Target: PqqD family peptide modification chaperone, from Pseudomonadota

Target sequence: MAASLFSASWYRVAPLRLRLRSHAEIHRQRFRGEVWYVLQDHQTGRFHRLSPSANLMMSLMDGRRTIAAIWDLVGQKSGDDPPTQDEVISLLSQLHSSDLLQGEMPPTSMNWASAPLPPCAEIF

Starting minibinder: QPLPGPDTDIEDLNPEQMLIWLETPGAALAGEGGEYIGPRRVVPPELQERVQRDRRALVEEVRDNPDLSQDELFDAFDRYIQRNRAYFDALR

Predicted starting complex, target first:
């Protein structure tokens, strides 16, 4: 089954205006023209590796843009491999479950919970 | 030796700091490791097995050769990344 760019659940997040909590700080680590992104969570003391698309999405989350507007901008910048709407929803779920989001809350009927993501060590 | 800060470029790491980076990717930075944040695309199991095997081999190479020059260290790290480029591209 091919993955779809669009999600039936998109309407739940599309109008939200969100930003990162102030205790989240993104850092860049360069290596020979490549950049690796790390989010430092000053509240928990944890560090999270970020994908390039997650970093881009999160850098555009200013509490004024809707998630829909951000997704459009990221799509314009991502060429032929933009994140899907389901991937954006999953990203927001990850940020929410880690207490990294502020702004408009998702509707109470929305299930933010998704399957737990593996630790960074299992990815790298 | 001080632990690397989160804003320390990978190309400035010494061998001991590179080991920390390789062994605790989310926590390589003197903190508790968190979850990876971002979309995970499905990759063939053989790519995942290869990247894990190559990472372990790189860790052993660095441990077994404390006298590696910085150039040698980053050539080895670069080879690890490039051999596994398809896997890392799938982490977009």
């Amino acid at each position: 089954m091919a993955a779809s760019l669009f999600s039936a659940s998109w309407y739940r997040v599309a109008p939200l205006r969100l930003r990162l909590r102030s205790h989240a700080e993104i850092h860049r680590q360069r290596f020979r023209g490549e950049v690796w992104y790390v989010l430092q969570d000053h509240q928990t003391g944890r560090f999270h590796r970020l994908s390039p698309s997650a970093n881009l999405m999160m850098s555009l989350m200013d509490g004024r843009r809707t998630i829909a507007a951000i997704w459009d901008l990221v799509g314009q910048k991502s060429g032929d491999d933009p994140p899907t709407q389901d991937e954006v929803i999953s990203l927001l779920s990850q940020l929410h479950s880690s207490d990294l989001l502020q702004g408009e809350m998702p509707p109470t009927s929305m299930n933010w919970a998704s399957a737990p993501l593996p630790p960074c060590a299992e990815i790298f | 030796q001080p632990l690397p800060g989160p804003d320390t470029d990978i190309e400035d790491l010494n061998p001991e700091q590179m080991l920390i980076w390789l062994e605790t990717p989310g926590a390589a930075l003197a903190g508790e490791g968190g979850e990876y944040i971002g979309p995970r695309r499905v990759v063939p199991p053989e790519l995942q097995e290869r990247v894990q095997r190559d990472r372990r081999a790189l860790v052993e190479e660095v441990r077994d050769n404390p006298d590696l020059s910085q150039d040698e260290l980053f050539d080895a790290f670069d080879r690890y990344i490039q051999r596994n480029r398809a896997y890392f591209d799938a982490l977009r």

All structures and binding outcomes here are computed predictions, not measurements.

## Mutant 1

Which direction does binding move with P39->R, relative to the starting design?

Prediction: Upward. Binder loop residue P39 rests against target E87. Arginine could suit that acidic neighbor, but it makes no lasting contact here, so the reason is uncertain. Elsewhere, the backbones of binder G5 and G34 gain hydrogen bonds to target H27 and R49. This mutant becomes the reference, the design that carries forward for comparison.

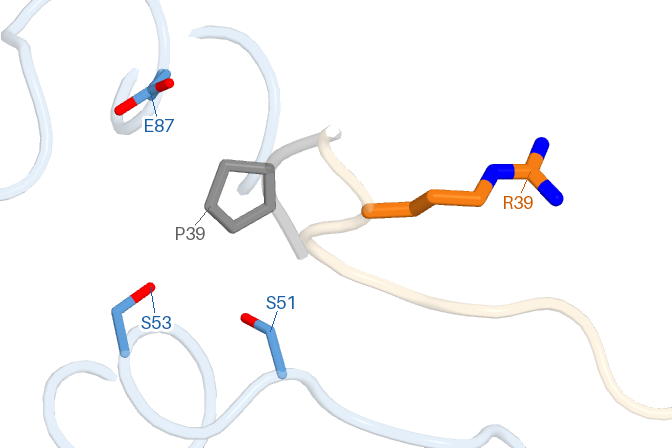
P39->R near target S51, S53 and E87, with the old side chain gray, the new one orange and target residues blue. Dashes in these pictures mark polar contacts in a single prediction; the discussion ignores those that don't recur across predictions.

## Mutant 2

Is the effect of F74->N on affinity positive, negative, or null?

Prediction: Positive. Position 74, in the binder's third helix, touches target F31 as either phenylalanine or asparagine, so an aromatic ring appears unnecessary. The contacts do not explain the improvement, and binder D7 even loses a salt bridge to target R28. N74 joins the reference.

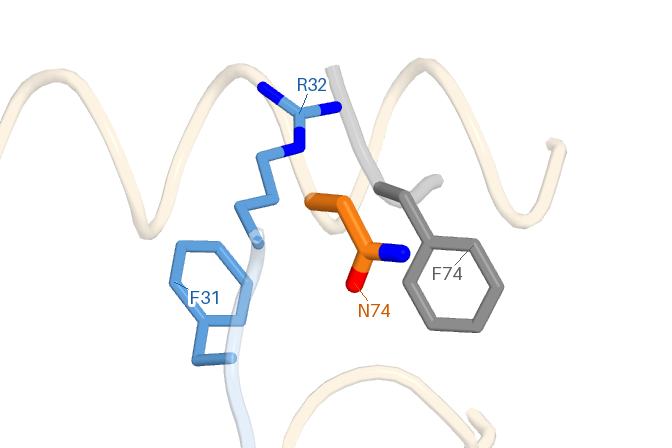
F74->N beside target F31 and R32.

## Mutant 3

How does binding shift, if at all, with I10->T?

Prediction: It doesn't appreciably shift. Binder loop residue I10 lies against target Q29 and F31 and pairs its backbone with target R30. Threonine gives up Q29, keeps the other two, and adds a hydrogen bond to the R30 backbone. That bond may offset the smaller nonpolar surface. The reference keeps I10.

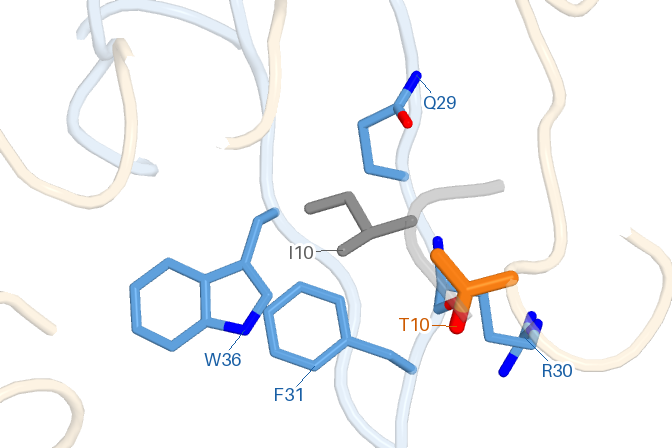
I10->T among target Q29, R30, F31 and W36.

## Mutant 4

Is F88->L likely to strengthen binding?

Prediction: No, it probably weakens it greatly. F88, in the binder's third helix, leans on target W36, while leucine makes no stable contact. The pose shifts, and binder I37 and G38 lose touch with target L95 and Q94. The broad ring may help seat the binder against the tryptophan. F88 stays.

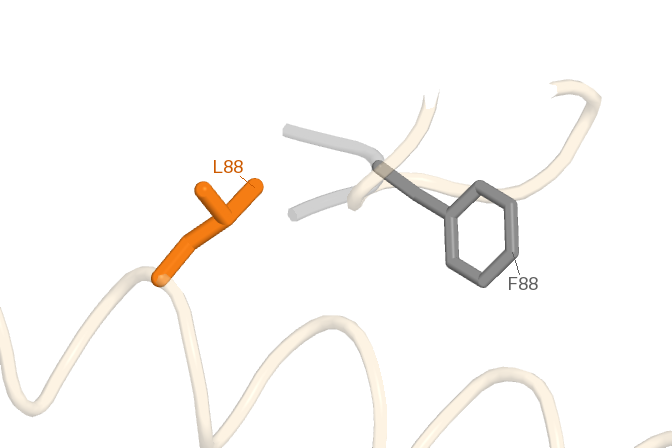
F88->L, with the old binder overlaid on the new pose and no target residue close enough to draw.

## Mutant 5

Would I10->E + I81->T + L91->I be a gain or a loss for binding to the target?

Prediction: A large loss. In the reference, binder I10 meets target Q29, R30 and F31, I81 in the third helix meets target W36, and loop residue L91 grazes target S51. The mutant has no reliably modelled pose. Placing a charge and a polar group beside aromatic rings may be costly, but no single change can be blamed. The reference stands.

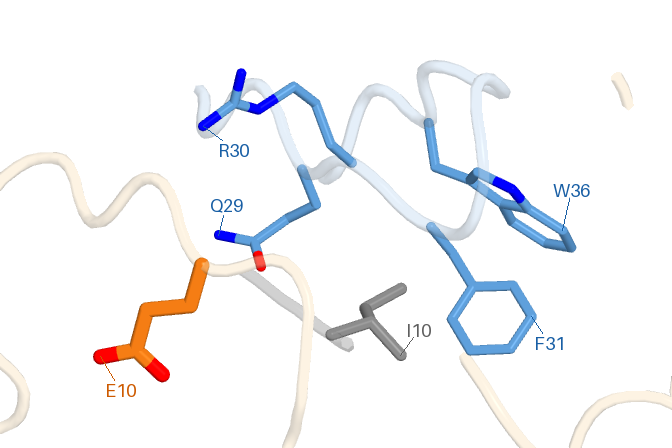
I10->E near target Q29, R30, F31 and W36, with the mutant overlaid on the earlier pose.

## Mutant 6

What does R55->Y do to the interaction with the target?

Prediction: It tightens the interaction. Position 55 sits in the binder's second helix, where neither arginine nor tyrosine holds a contact with the target. The benefit may be indirect, perhaps through the binder's own fold. Y55 enters the reference.

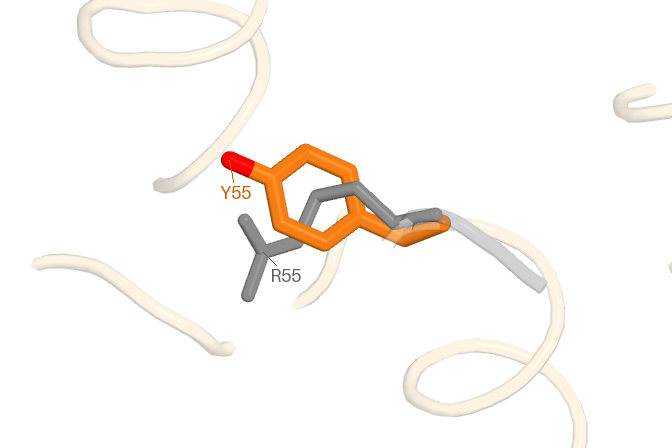
R55->Y, with the old binder overlaid on the new pose and no target residue within drawing range.

## Mutant 7

Which direction does binding move with I10->M + P25->A + D78->L?

Prediction: Nowhere; it stays about flat. Binder M10 keeps target R30 and F31 but loses Q29 and W36. In the first helix, A25 keeps target V38 but loses F47. In the third, L78 still touches target F31 but cannot make aspartate's salt bridge to R32. New contacts from binder L3 and G5 to target H27 may compensate. The reference is unchanged.

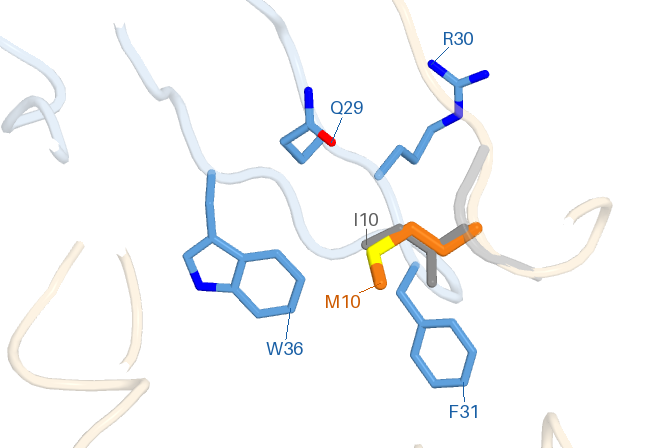
I10->M among target Q29, R30, F31 and W36.

## Mutant 8

Is the effect of V42->K on affinity positive, negative, or null?

Prediction: Negative. This binder loop position has no persistent target contact with either side chain. Elsewhere, binder W21 moves from target Q29 to R49, and binder L91 leaves R49. Valine may help shape the loop, though the contacts give no clear cause. V42 stays.

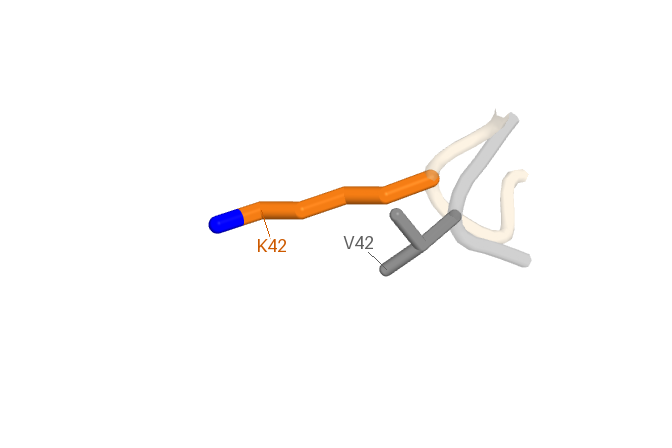
V42->K, with the old binder overlaid on the new pose and no target residue near enough to show.

## Mutant 9

How does binding shift, if at all, with L29->Q + G38->R + N74->F?

Prediction: It shifts sharply downward. L29, in the binder's first helix, nestles against target W36, V38 and R49. The backbone of binder G38 hydrogen-bonds to target Q94, and binder N74 touches target F31. The mutant adopts a different pose without any of these contacts. Glutamine may be too polar for its patch, or arginine too bulky for the loop, but the effects cannot be separated. The reference holds.

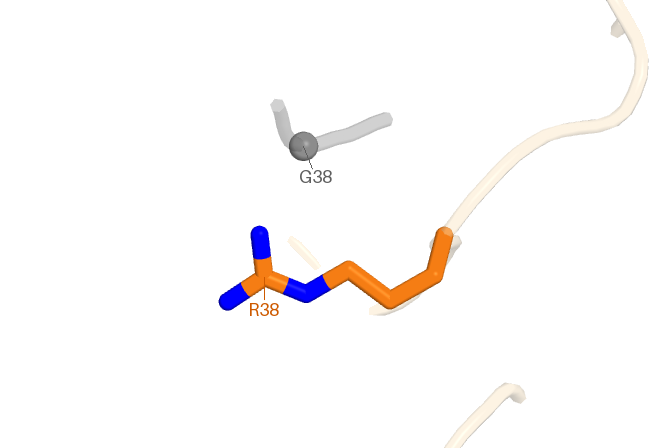
G38->R, with the old binder overlaid on the new pose and no target residue close enough to draw.

## Mutant 10

Is F77->V likely to strengthen binding?

Prediction: No, it probably weakens it a great deal. Both side chains reach target F31 from the binder's third helix, but valine offers less surface and generally suits helices less well. Binder I10, W21 and L29 also lose contacts with target W36, Q29 and R49, respectively, suggesting that the ring supports the surrounding interface. F77 stays.

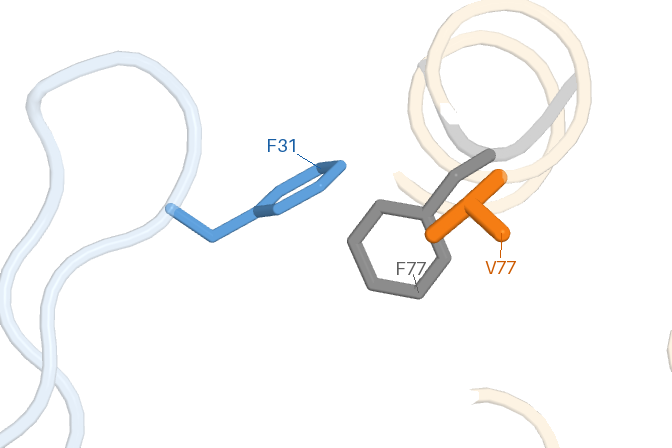
F77->V beside target F31, with the old binder overlaid on the new pose.

## Mutant 11

Would P25->Y be a gain or a loss for binding to the target?

Prediction: A gain. From the binder's first helix, proline touches target V38 and F47. Tyrosine keeps both, extends to target Q29 and H27, and hydrogen-bonds to H27. Binder R39 also gains hydrogen bonds to target S51 and P82. The wider reach may help, as may simply removing proline from a helix. Y25 becomes part of the reference.

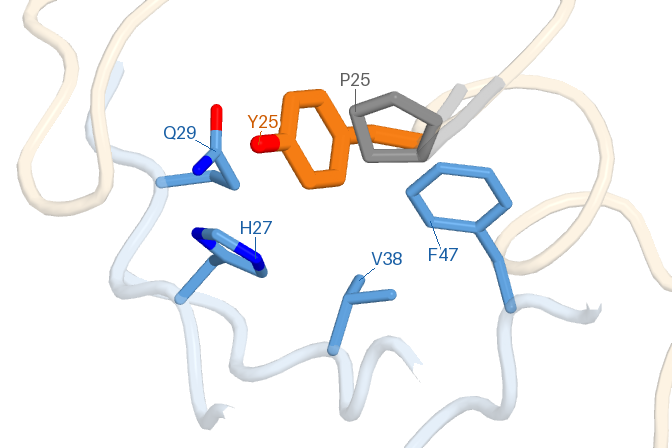
P25->Y among target H27, Q29, V38 and F47.

## Mutant 12

What does A30->D + I37->S + R39->Y do to the interaction with the target?

Prediction: It loosens the interaction greatly. Binder loop residue I37 fits against target H48, L50 and L95 and pairs its backbone with R49 and S51; serine retains none of this. Binder R39 now forms salt bridges with target D81 and E87, whereas tyrosine only brushes E87. In the first helix, D30 loses alanine's faint touch on target R49. The pose shifts, plausibly because hydrophobic and charged anchors disappear together. The reference stands.

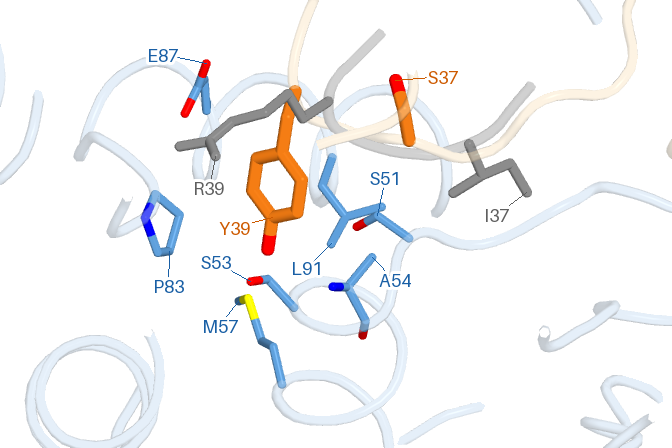
R39->Y and I37->S near target S51, P83, E87 and L91.

## Mutant 13

Which direction does binding move with G31->W + I37->Y + R85->N?

Prediction: Steeply downward. In a shifted pose, binder Y37 touches target L91 in place of isoleucine's partners, and binder E35 loses its hold on target H48 and R49. Binder loop position 31 trades a slight contact with target R49 for one with C120. In the third helix, N85 reduces a salt bridge with target E34 to a hydrogen bond. Tyrosine may be too large at 37, although the other changes could contribute. None is kept.

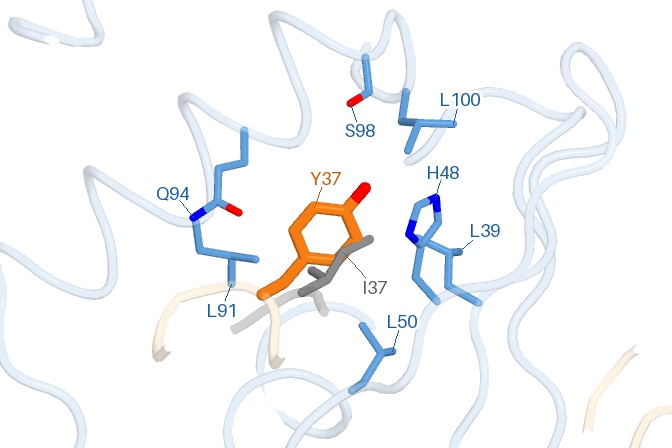
I37->Y near target H48, L50, L91 and Q94.

## Mutant 14

Is the effect of E35->R + Y36->F + R39->K on affinity positive, negative, or null?

Prediction: Roughly null. All three lie in one binder loop. R35 preserves the backbone bonds to target H48 and R49 and adds hydrogen bonds to S97 and S98. F36 still lies against target R49 and S51, and K39 still forms salt bridges with target D81 and E87. Retaining the backbone pairing, ring and positive charge probably accounts for the tolerance. The reference is unchanged.

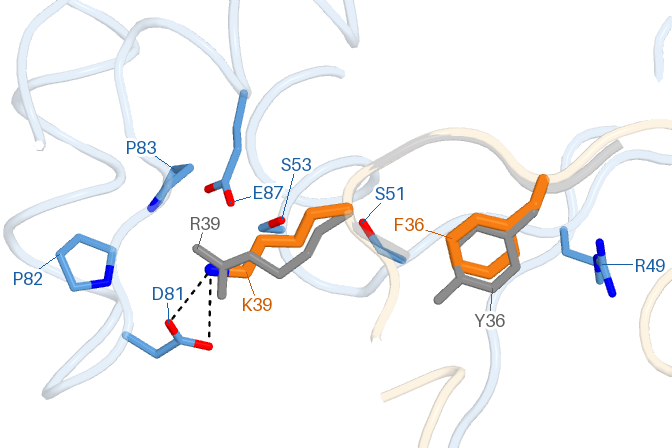
R39->K and Y36->F near target R49, S51, D81 and E87.

## Mutant 15

How does binding shift, if at all, with L3->I + Q48->E + F88->V?

Prediction: It shifts downward. Near the binder's N-terminus, L3 rests on target F47, which isoleucine only skims. In the second helix, E48 loses glutamine's marginal contact with target R49. Binder V88 scarcely reaches target W36. That echoes the predicted loss with F88->L, though this mutant does not isolate position 88. The reference holds.

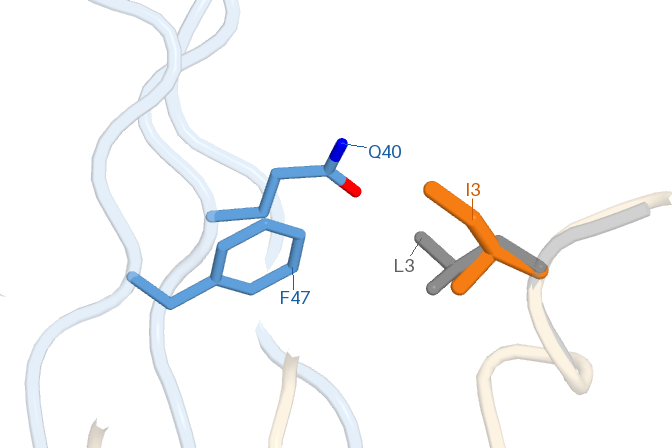
L3->I beside target Q40 and F47.

## Mutant 16

Is G5->S + Y25->A + E60->R likely to strengthen binding?

Prediction: No, probably neutral. Binder A25 keeps only target V38, giving up tyrosine's contacts with H27, Q29 and F47. Meanwhile, binder loop residue S5 makes a backbone hydrogen bond to target H27, which glycine only grazes, and binder A28 meets target H48. Position 60, in the second helix, has no firm contact before or after. Tyrosine's reach appears dispensable in this combination. The reference keeps Y25.

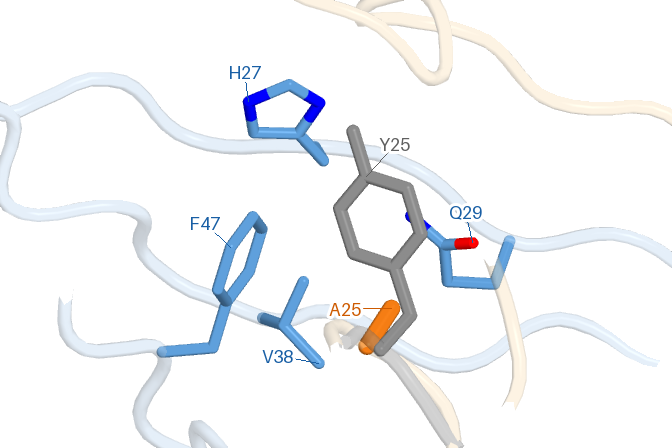
Y25->A among target H27, Q29, V38 and F47.

## Mutant 17

Would E60->R alone be a gain or a loss for binding to the target?

Prediction: Neither one. Reversing this binder charge creates no lasting target contact and removes none. This suggests that E60->R is not masking a loss in the previous mutant. The reference keeps E60.

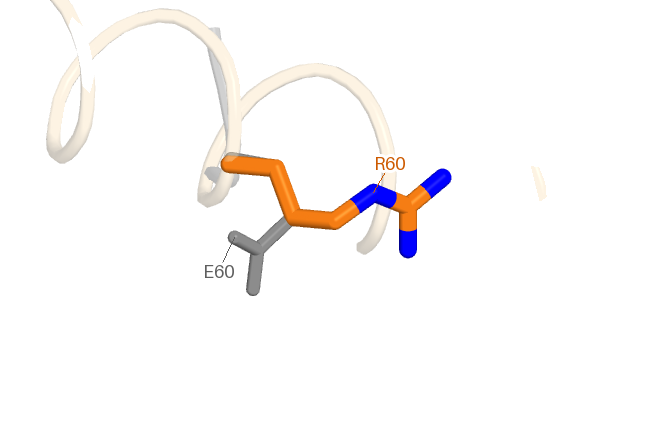
E60->R, with no target residue close enough to draw.

## Mutant 18

What does Y25->A + E61->R + L91->P do to the interaction with the target?

Prediction: It tightens the interaction. Binder A25 again touches only target V38. Position 61, in the second helix, has no stable contact either way, and binder P91 gives up leucine's contact with target W36. Elsewhere, the backbones of binder G5 and L29 gain hydrogen bonds to target H27 and R49, and binder A28 meets target H48. The binder may settle better overall, but no one change can take the credit. This mutant becomes the reference.

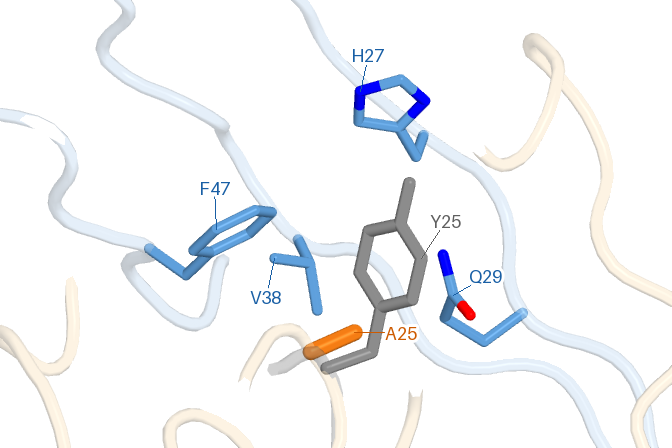
Y25->A beside target H27, Q29, V38 and F47.

## What this target wants

Mutant 18 is the best design overall, with far better predicted binding than the start and a confidently modelled interface. It carries P25->A + P39->R + R55->Y + E61->R + F74->N + L91->P.

Final sequence: QPLPGPDTDIEDLNPEQMLIWLETAGAALAGEGGEYIGRRRVVPPELQERVQRDYRALVERVRDNPDLSQDELNDAFDRYIQRNRAYFDAPR

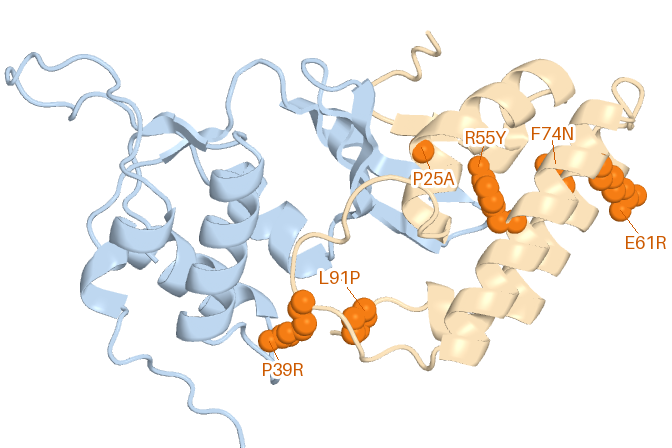
The final complex, with the target pale blue, the binder pale orange and side chains that differ from the start as orange spheres.

The predictions favor a binder that pairs backbones with two target strands: positions 6, 8 and 10 with target R28 and R30, and positions 34, 35 and 37 with target F47, R49 and the adjoining S51. Position 10 appears to accept isoleucine, threonine or methionine.

They also favor covering the target's exposed rings. The clearest cases are binder F77 against target F31 and binder F88 against target W36, while asparagine is preferred to phenylalanine at binder position 74. Binder L29, I37, G38 and I81 look worth keeping, though each is only changed alongside others. Alanine or tyrosine serves at binder position 25, over target V38. A positive side chain at binder position 39 complements target D81 and E87, and an aromatic at 36 lies against target R49 and S51.

The predictions argue against shrinking binder F77 or F88, placing lysine at 42, and combinations that make the hydrophobic anchors polar or add bulk at 37 or 38. Positions without target contacts still deserve attention, as the predicted gain from binder Y55 shows.